# Editing a nanobody against an Amycolatopsis anti-sigma factor antagonist

Target, an anti-sigma factor antagonist from Amycolatopsis: MNTPFPAVSVPAELTITTTDHEGARVLTPVGDLDAATAHVFAEALTDAVELGRPVVADLSRVEFLGCAGIRALFTAHDRAVSFTVVCDGARSLRRCLDVTGASAMVAVHPTLSRALAAAVAS

Starting nanobody: QVQLAESGGGLVQPGGSLRLSCSASGGDDDIFLMGWYRQAPGKQRELVASIFLPGSGRTNYADSVKGRFTISRDNVEKRVYLEMNNLKPEDTAVYYCNALTDYDEYWGQGTQVTVSS

Structure prediction before any mutation:
Amino acid sequence: MNTPFPAVSVPAELTITTTDHEGARVLTPVGDLDAATAHVFAEALTDAVELGRPVVADLSRVEFLGCAGIRALFTAHDRAVSFTVVCDGARSLRRCLDVTGASAMVAVHPTLSRALAAAVAS
Amino acid sequence: QVQLAESGGGLVQPGGSLRLSCSASGGDDDIFLMGWYRQAPGKQRELVASIFLPGSGRTNYADSVKGRFTISRDNVEKRVYLEMNNLKPEDTAVYYCNALTDYDEYWGQGTQVTVSS
């Protein structure tokens, strides 16, 4: 063992994949969307929104969605020309969106293809 | 810690009006979403109206109250209102104020609205 372990703790990891599909920008966060990580997601959403194209947040790979993640979704909704969210109805995450009222304000679809169809139609 | 205080509930005849108020205190500068939920006996709590506080204050309404209820905010005070017009017996419920910060969700104690002849 030639290298000691780092002395500092590593914050919770969040990785965001950005892709383009049918004229929409799709962001796919992987990991937790909480107070420690939501700023990474919010920055990626801001960049996407500024392009002036439809934005889709695909939450299929999100393990946990806290209030800070919900704020990032509402902020994107308020600023984007078109903003939709992917979350399968069977996931516990979908219940979190329902009980917090996020799904009543932000368009949520069970699949990426349906979210993309809704984004293009608007 | 955010504290929510509701007022304005009461008994009203069908077709009548009420105005609910909710004041936020404590850490309310971090609140980004406020709303009203209601729960009738034997039913699940449901969202009535919400307002996203940053920016112009985008609002959302349950289909059952669109055109009859209006949520608004006081720009000077940390307060939201629910104007309820053309009230129906189906609107009878306990109404709860709700607020979200980055870290937590907060609820008021509830205020009873009863619409009866």

The site is mostly helical. In the binder's CDR1, Phe32 lies against target Cys67, Ile70 and Arg71, and Leu33 against Phe74. In CDR2, Phe52 and Arg58 cover target Phe74, Thr75, His77 and Asp78. In CDR3, Leu100, Asp102 and Tyr103 meet target Ala35, Cys67, Ala68 and Arg71. Framework Tyr37 and Asn60 reach target Val99 and Met105.

All structures and binding outcomes here are computed predictions, not assay measurements. Numbering is sequential along each chain, without an antibody scheme. Each variant is made from, and compared with, the incumbent: the best design so far.

## Asp102 to Tyr

With binder Asp102 changed to Tyr, predicted affinity decreases sharply. The aspartate forms a salt bridge with target Arg71 and rests against Ala68, sharing a backbone hydrogen bond with it. The variant cannot be placed reliably, plausibly because a bulky, neutral ring cannot replace that charge pairing.

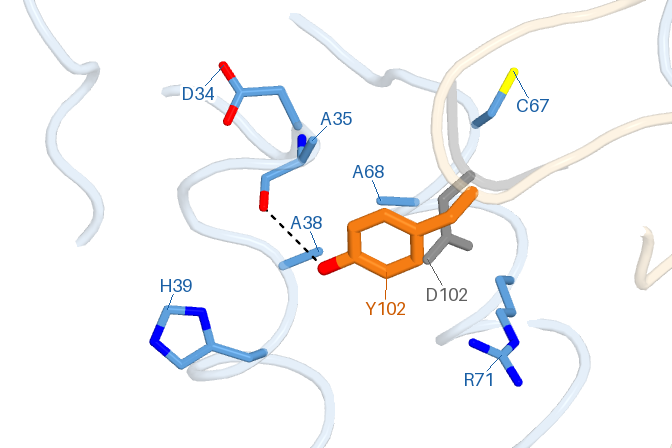
Asp102 to Tyr near target Ala68 and Arg71, with the old side chain gray, the new one orange and target residues blue. Each close-up shows one of several predicted models, with close polar atoms joined by dashes; the text follows the consensus of the predictions, so the two can differ.

## Phe32 to Gln

Editing Phe32 to Gln has a negative predicted effect. The ring spans target Cys67, Ile70 and Arg71, whereas glutamine keeps only Cys67. The binder shifts: its Phe52 and Pro54 gain contact with Arg71, but Leu33 leaves target Phe74 and Tyr37 loses its hydrogen bond to the Val99 backbone. A broad nonpolar face probably helps seat CDR1.

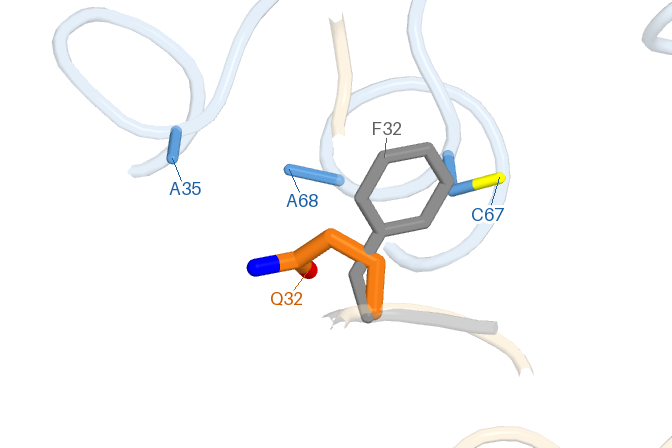
Phe32 to Gln near target Cys67 and Ala68, with the old binder laid onto the new pose.

## Asp104 to Phe

Changing Asp104 to Phe leaves the prediction about level, and the starting design remains the incumbent. Both side chains only graze target Cys67, which may explain why such different chemistry matters so little.

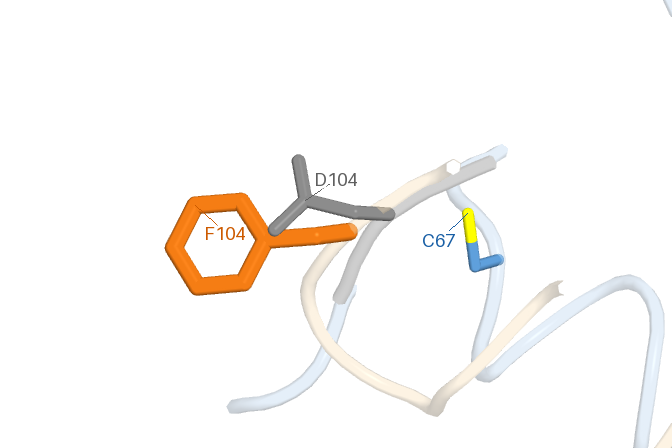
Asp104 to Phe beside target Cys67.

## Leu100 to Met

The Leu100 to Met variant comes out ahead in the prediction and becomes the incumbent. Methionine keeps leucine's contact with target Cys67 and also reaches Ile70. Its longer, unbranched chain may adapt better to this nonpolar patch.

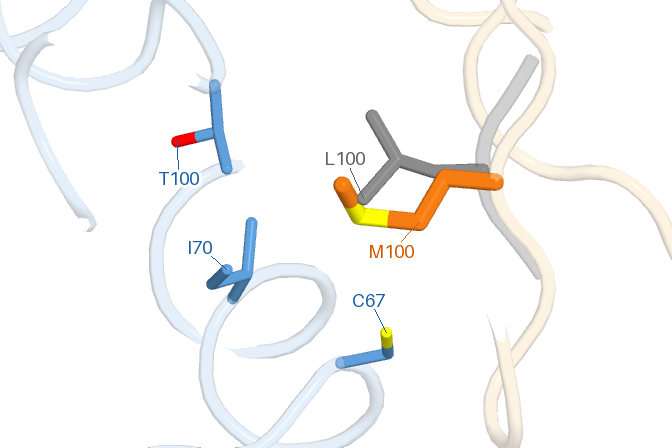
Leu100 to Met among target Cys67, Ile70 and Thr100.

## Phe52 to Lys

For Phe52 to Lys, the predicted effect is strongly negative. The incumbent's ring sits against target Phe74 and Thr75, while the variant finds no dependable binding arrangement. A flexible, charged chain is probably a poor substitute beside the target's aromatic ring.

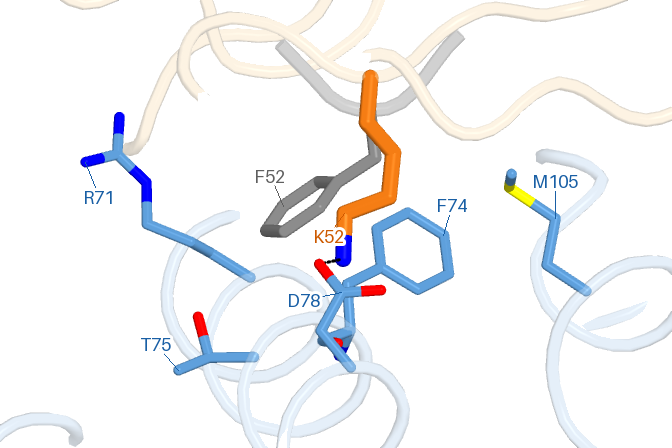
Phe52 to Lys near target Phe74, Thr75 and Asp78.

## Leu33 to Asn and Asp104 to Ala

When Leu33 to Asn accompanies Asp104 to Ala, predicted affinity increases, and both edits are carried forward. Asn33 still meets target Phe74, and binder Ala104 still only brushes Cys67. Elsewhere, the backbone of binder Ser56 gains a hydrogen bond to target Asp78. That bond may contribute, but neither edit can be credited alone.

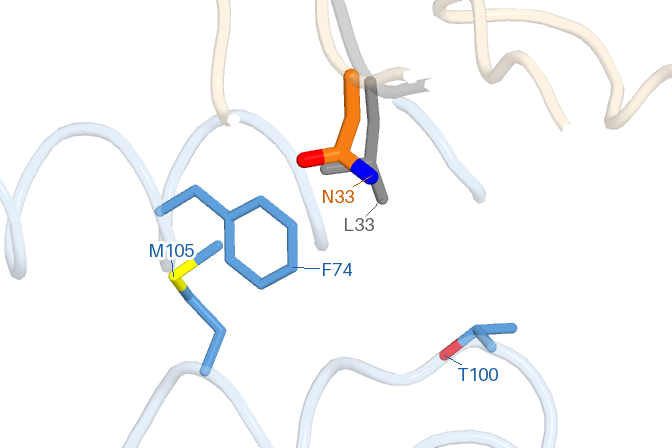
Leu33 to Asn near target Phe74, Thr100 and Met105.

## Phe52 to Met

Changing Phe52 to Met puts the variant far behind in the prediction. Phenylalanine covers target Phe74, Thr75 and Asp78; methionine retains only Phe74, and binder Ser56 loses its bond to Asp78. Hydrophobicity alone seems insufficient, suggesting that the ring's flat shape matters.

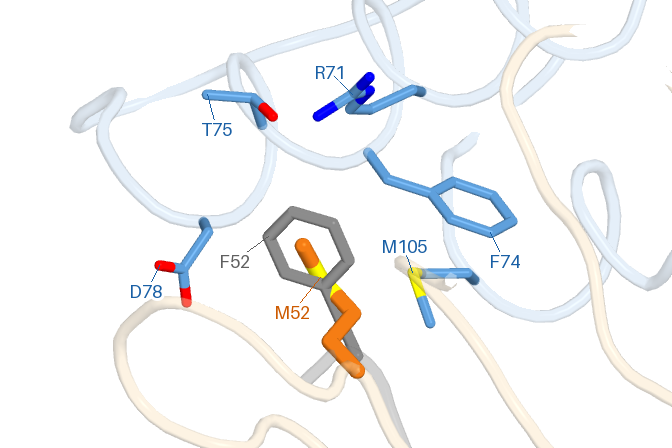
Phe52 to Met beside target Phe74, Thr75 and Asp78.

## Arg58 to Ile

With Arg58 changed to Ile, predicted affinity is essentially unchanged, so the incumbent stays. Isoleucine gives up the salt bridge to target Asp78 but still lies against His77 and Asp78, and adds Met105. Nonpolar contact may offset the lost charge pairing.

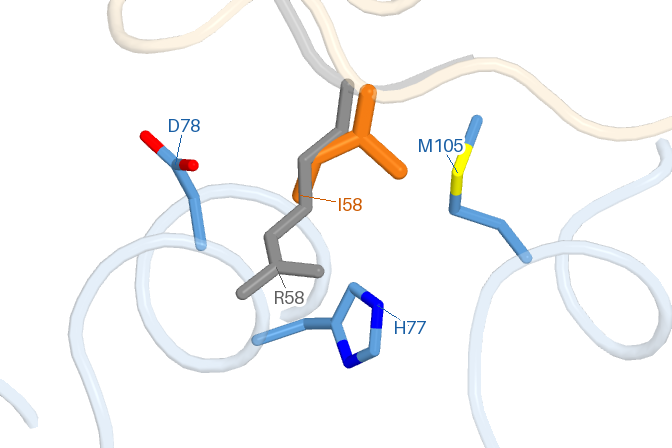
Arg58 to Ile near target His77, Asp78 and Met105.

## Phe52 to His and Ala104 to Leu

Together, the binder edits Phe52 to His and Ala104 to Leu have a large negative predicted effect. No credible complex emerges. Phe52 engages target Phe74, Thr75 and Asp78, while position 104 merely skirts Cys67, so the smaller, more polar histidine ring is the likelier cause, though the edits are not separated.

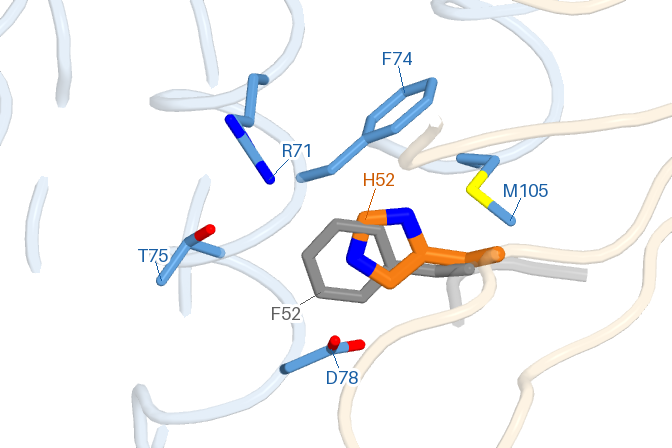
Phe52 to His near target Phe74, Thr75 and Asp78.

## Phe52 to Asn and Arg58 to Leu

Combining Phe52 to Asn with Arg58 to Leu decreases predicted affinity greatly. The small, polar Asn52 scarcely reaches target Phe74 and Met105, while Leu58 stays against His77 and Asp78 without a salt bridge. Binder Phe32 also loses Ile70, and Ser56 its bond to Asp78. The earlier single edits point to the missing ring as the probable cause.

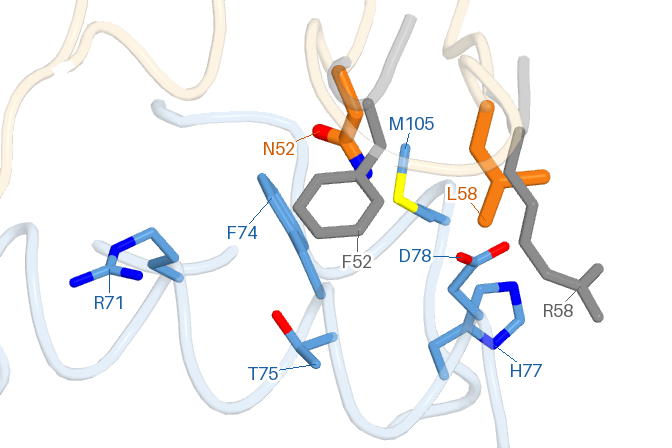
Phe52 to Asn and Arg58 to Leu near target Phe74, His77 and Asp78.

## Ser50 to Gly

Editing Ser50 to Gly has a positive predicted effect, giving a new incumbent. Serine only brushes target Met105, and glycine makes no lasting contact. Elsewhere, binder Leu47 now meets target Gly101, Asn60 hydrogen-bonds to that glycine's backbone, and Arg58 reaches Met105, although binder Met100 loses Ile70. Removing the side chain may let neighbouring residues settle closer.

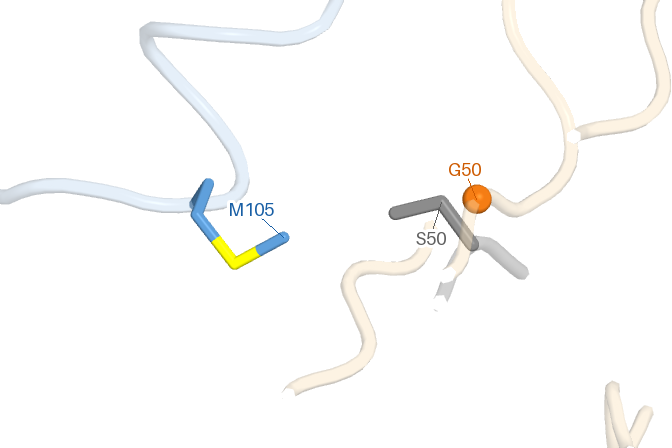
Ser50 to Gly beside target Met105.

## Phe52 to Glu and Thr59 to Phe

The variant with Phe52 to Glu and Thr59 to Phe comes out far behind in the prediction. It has no trustworthy placement. Glutamate would replace the ring with a negative charge near target Asp78, a plausible repulsion. Thr59 has only marginal contact with target Met105, and its edit's share is unknown.

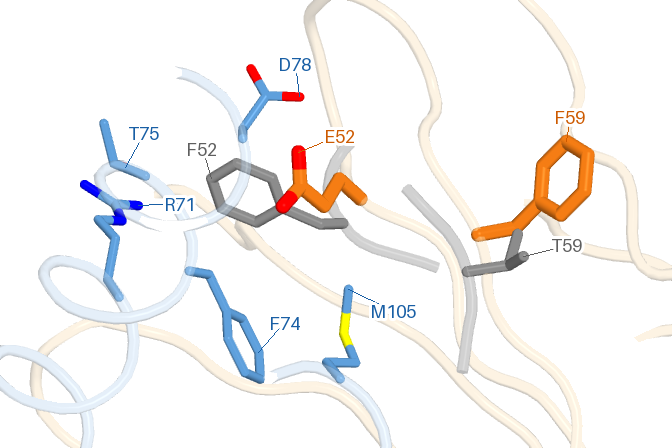
Phe52 to Glu and Thr59 to Phe near target Phe74, Asp78 and Met105.

## Thr101 to Val and Asp102 to Glu

With Thr101 to Val and Asp102 to Glu, predicted affinity decreases steeply. The binder docks differently, and Val101 loses threonine's faint contact with target Cys67. Instead of meeting Ala68 and Arg71, Glu102 lies against target Phe64 and the like-charged Asp34, hydrogen-bonding to the Ala35 backbone. Side-chain length may matter as well as charge, but the valine could also be responsible.

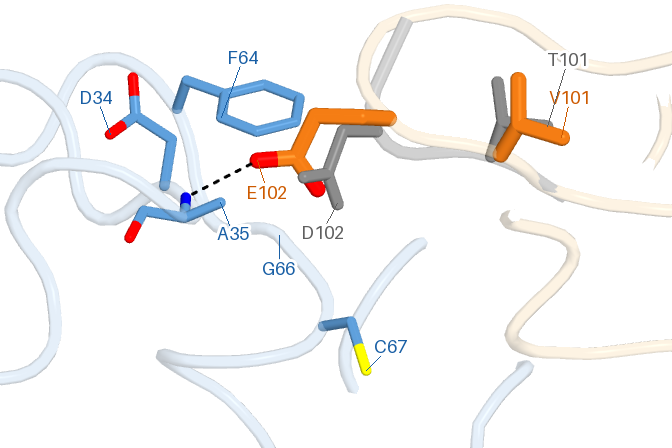
Thr101 to Val and Asp102 to Glu near target Asp34, Ala35 and Phe64, with the old binder laid onto the new pose.

## Arg58 to Thr and Glu105 to Lys

Pairing Arg58 to Thr with Glu105 to Lys has a strongly negative predicted effect. In an altered binding arrangement, Thr58 meets target Phe74 and Met105, losing arginine's contact with His77 and its salt bridge and hydrogen bond to Asp78. Glu105 grazes target Cys67, while Lys105 has no steady partner. Either the shortening at 58 or the charge reversal at 105 could drive the change.

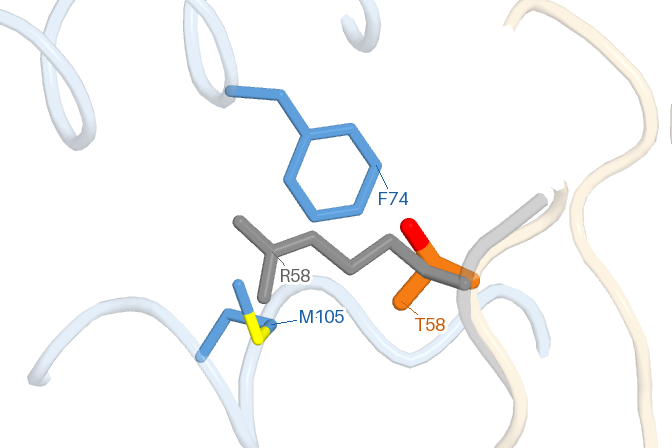
Arg58 to Thr near target Phe74 and Met105, with the old binder laid onto the new pose.

## Asp102 to Lys

The Asp102 to Lys variant falls far behind in the prediction. Its position on the target is unresolved. Lysine would bring a positive charge toward target Arg71, presumably turning the aspartate's attraction into repulsion.

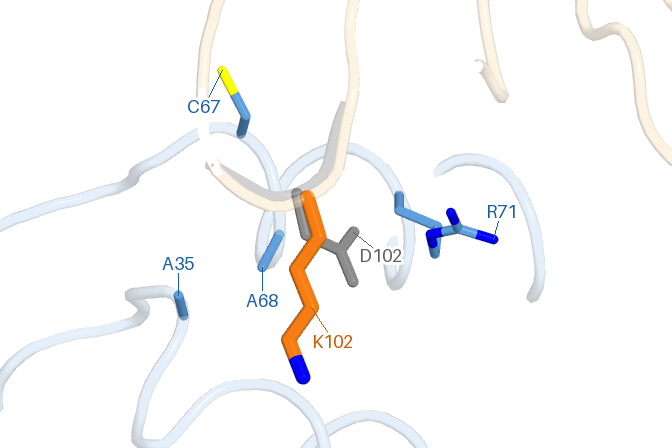
Asp102 to Lys near target Ala68 and Arg71, with the variant laid onto the incumbent's pose.

## Arg58 to Leu

On its own, Arg58 to Leu is roughly neutral in the prediction and is not retained. Leucine keeps contact with target His77, Asp78 and Met105 but forfeits the salt bridge and hydrogen bond to Asp78, and binder Phe32 loses Ile70. As with isoleucine, covering this surface seems to matter more than pairing its charge.

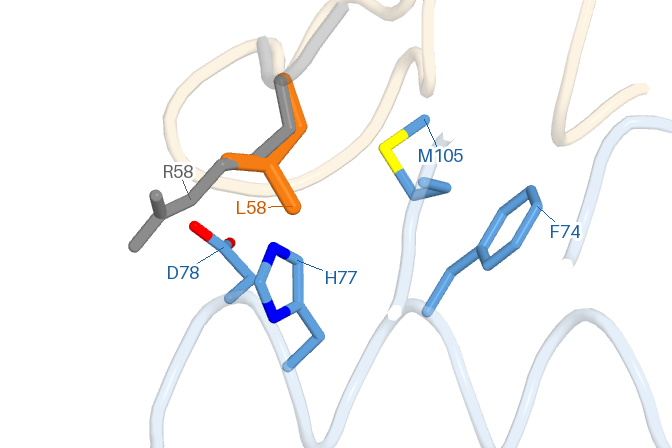
Arg58 to Leu among target His77, Asp78 and Met105.

## Asp102 to Leu

Changing Asp102 to Leu brings a large decrease in predicted affinity. No well-defined complex results. Leucine is branched like aspartate but cannot pair with target Arg71, which again suggests that the carboxylate is important.

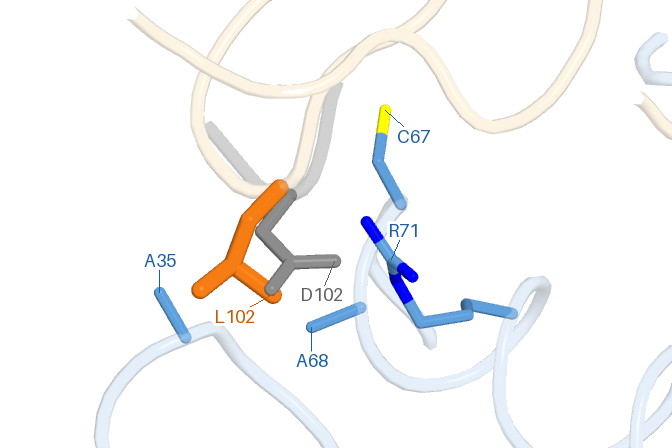
Asp102 to Leu near target Ala68 and Arg71, with the variant laid onto the incumbent's pose.

## The design with Asn33, Gly50, Met100 and Ala104

The best design overall: QVQLAESGGGLVQPGGSLRLSCSASGGDDDIFNMGWYRQAPGKQRELVAGIFLPGSGRTNYADSVKGRFTISRDNVEKRVYLEMNNLKPEDTAVYYCNAMTDYAEYWGQGTQVTVSS

It carries Leu33 to Asn, Ser50 to Gly, Leu100 to Met and Asp104 to Ala, and comes out far ahead of the start in the prediction, with a confidently modelled interface. Binder Met100 now rests against target Thr100, and Tyr37 hydrogen-bonds to the backbones of target Val99 and Thr100.

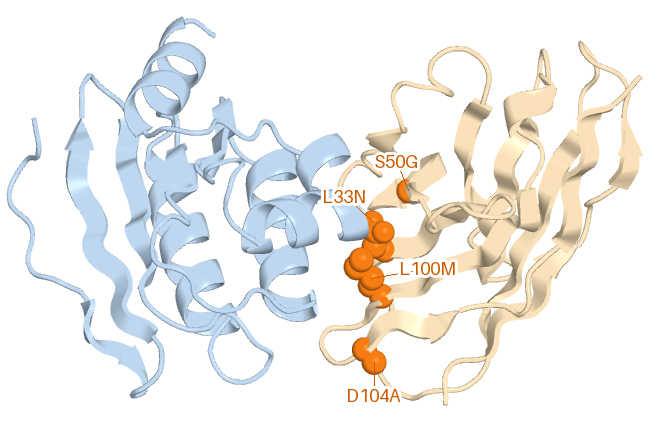
The final complex, with the target pale blue, the binder pale orange and side chains that differ from the start as orange spheres.

The predictions favor a binder with phenylalanine at 52 against target Phe74, Thr75 and Asp78, aspartate at 102 paired with target Arg71, and phenylalanine at 32 across target Cys67, Ile70 and Arg71. Around these, they favor flexible, nonpolar methionine at 100, glycine at 50, and Asn33 with Ala104 as a pair. Binder position 58 accepts arginine, isoleucine or leucine, and 104 appears permissive.

The predictions argue against replacing the ring at 52, even with nonpolar methionine, against neutral or positive side chains at 102, and against glutamine at 32. Glutamate at 102 and threonine at 58 also warrant caution, although each appears only alongside another edit.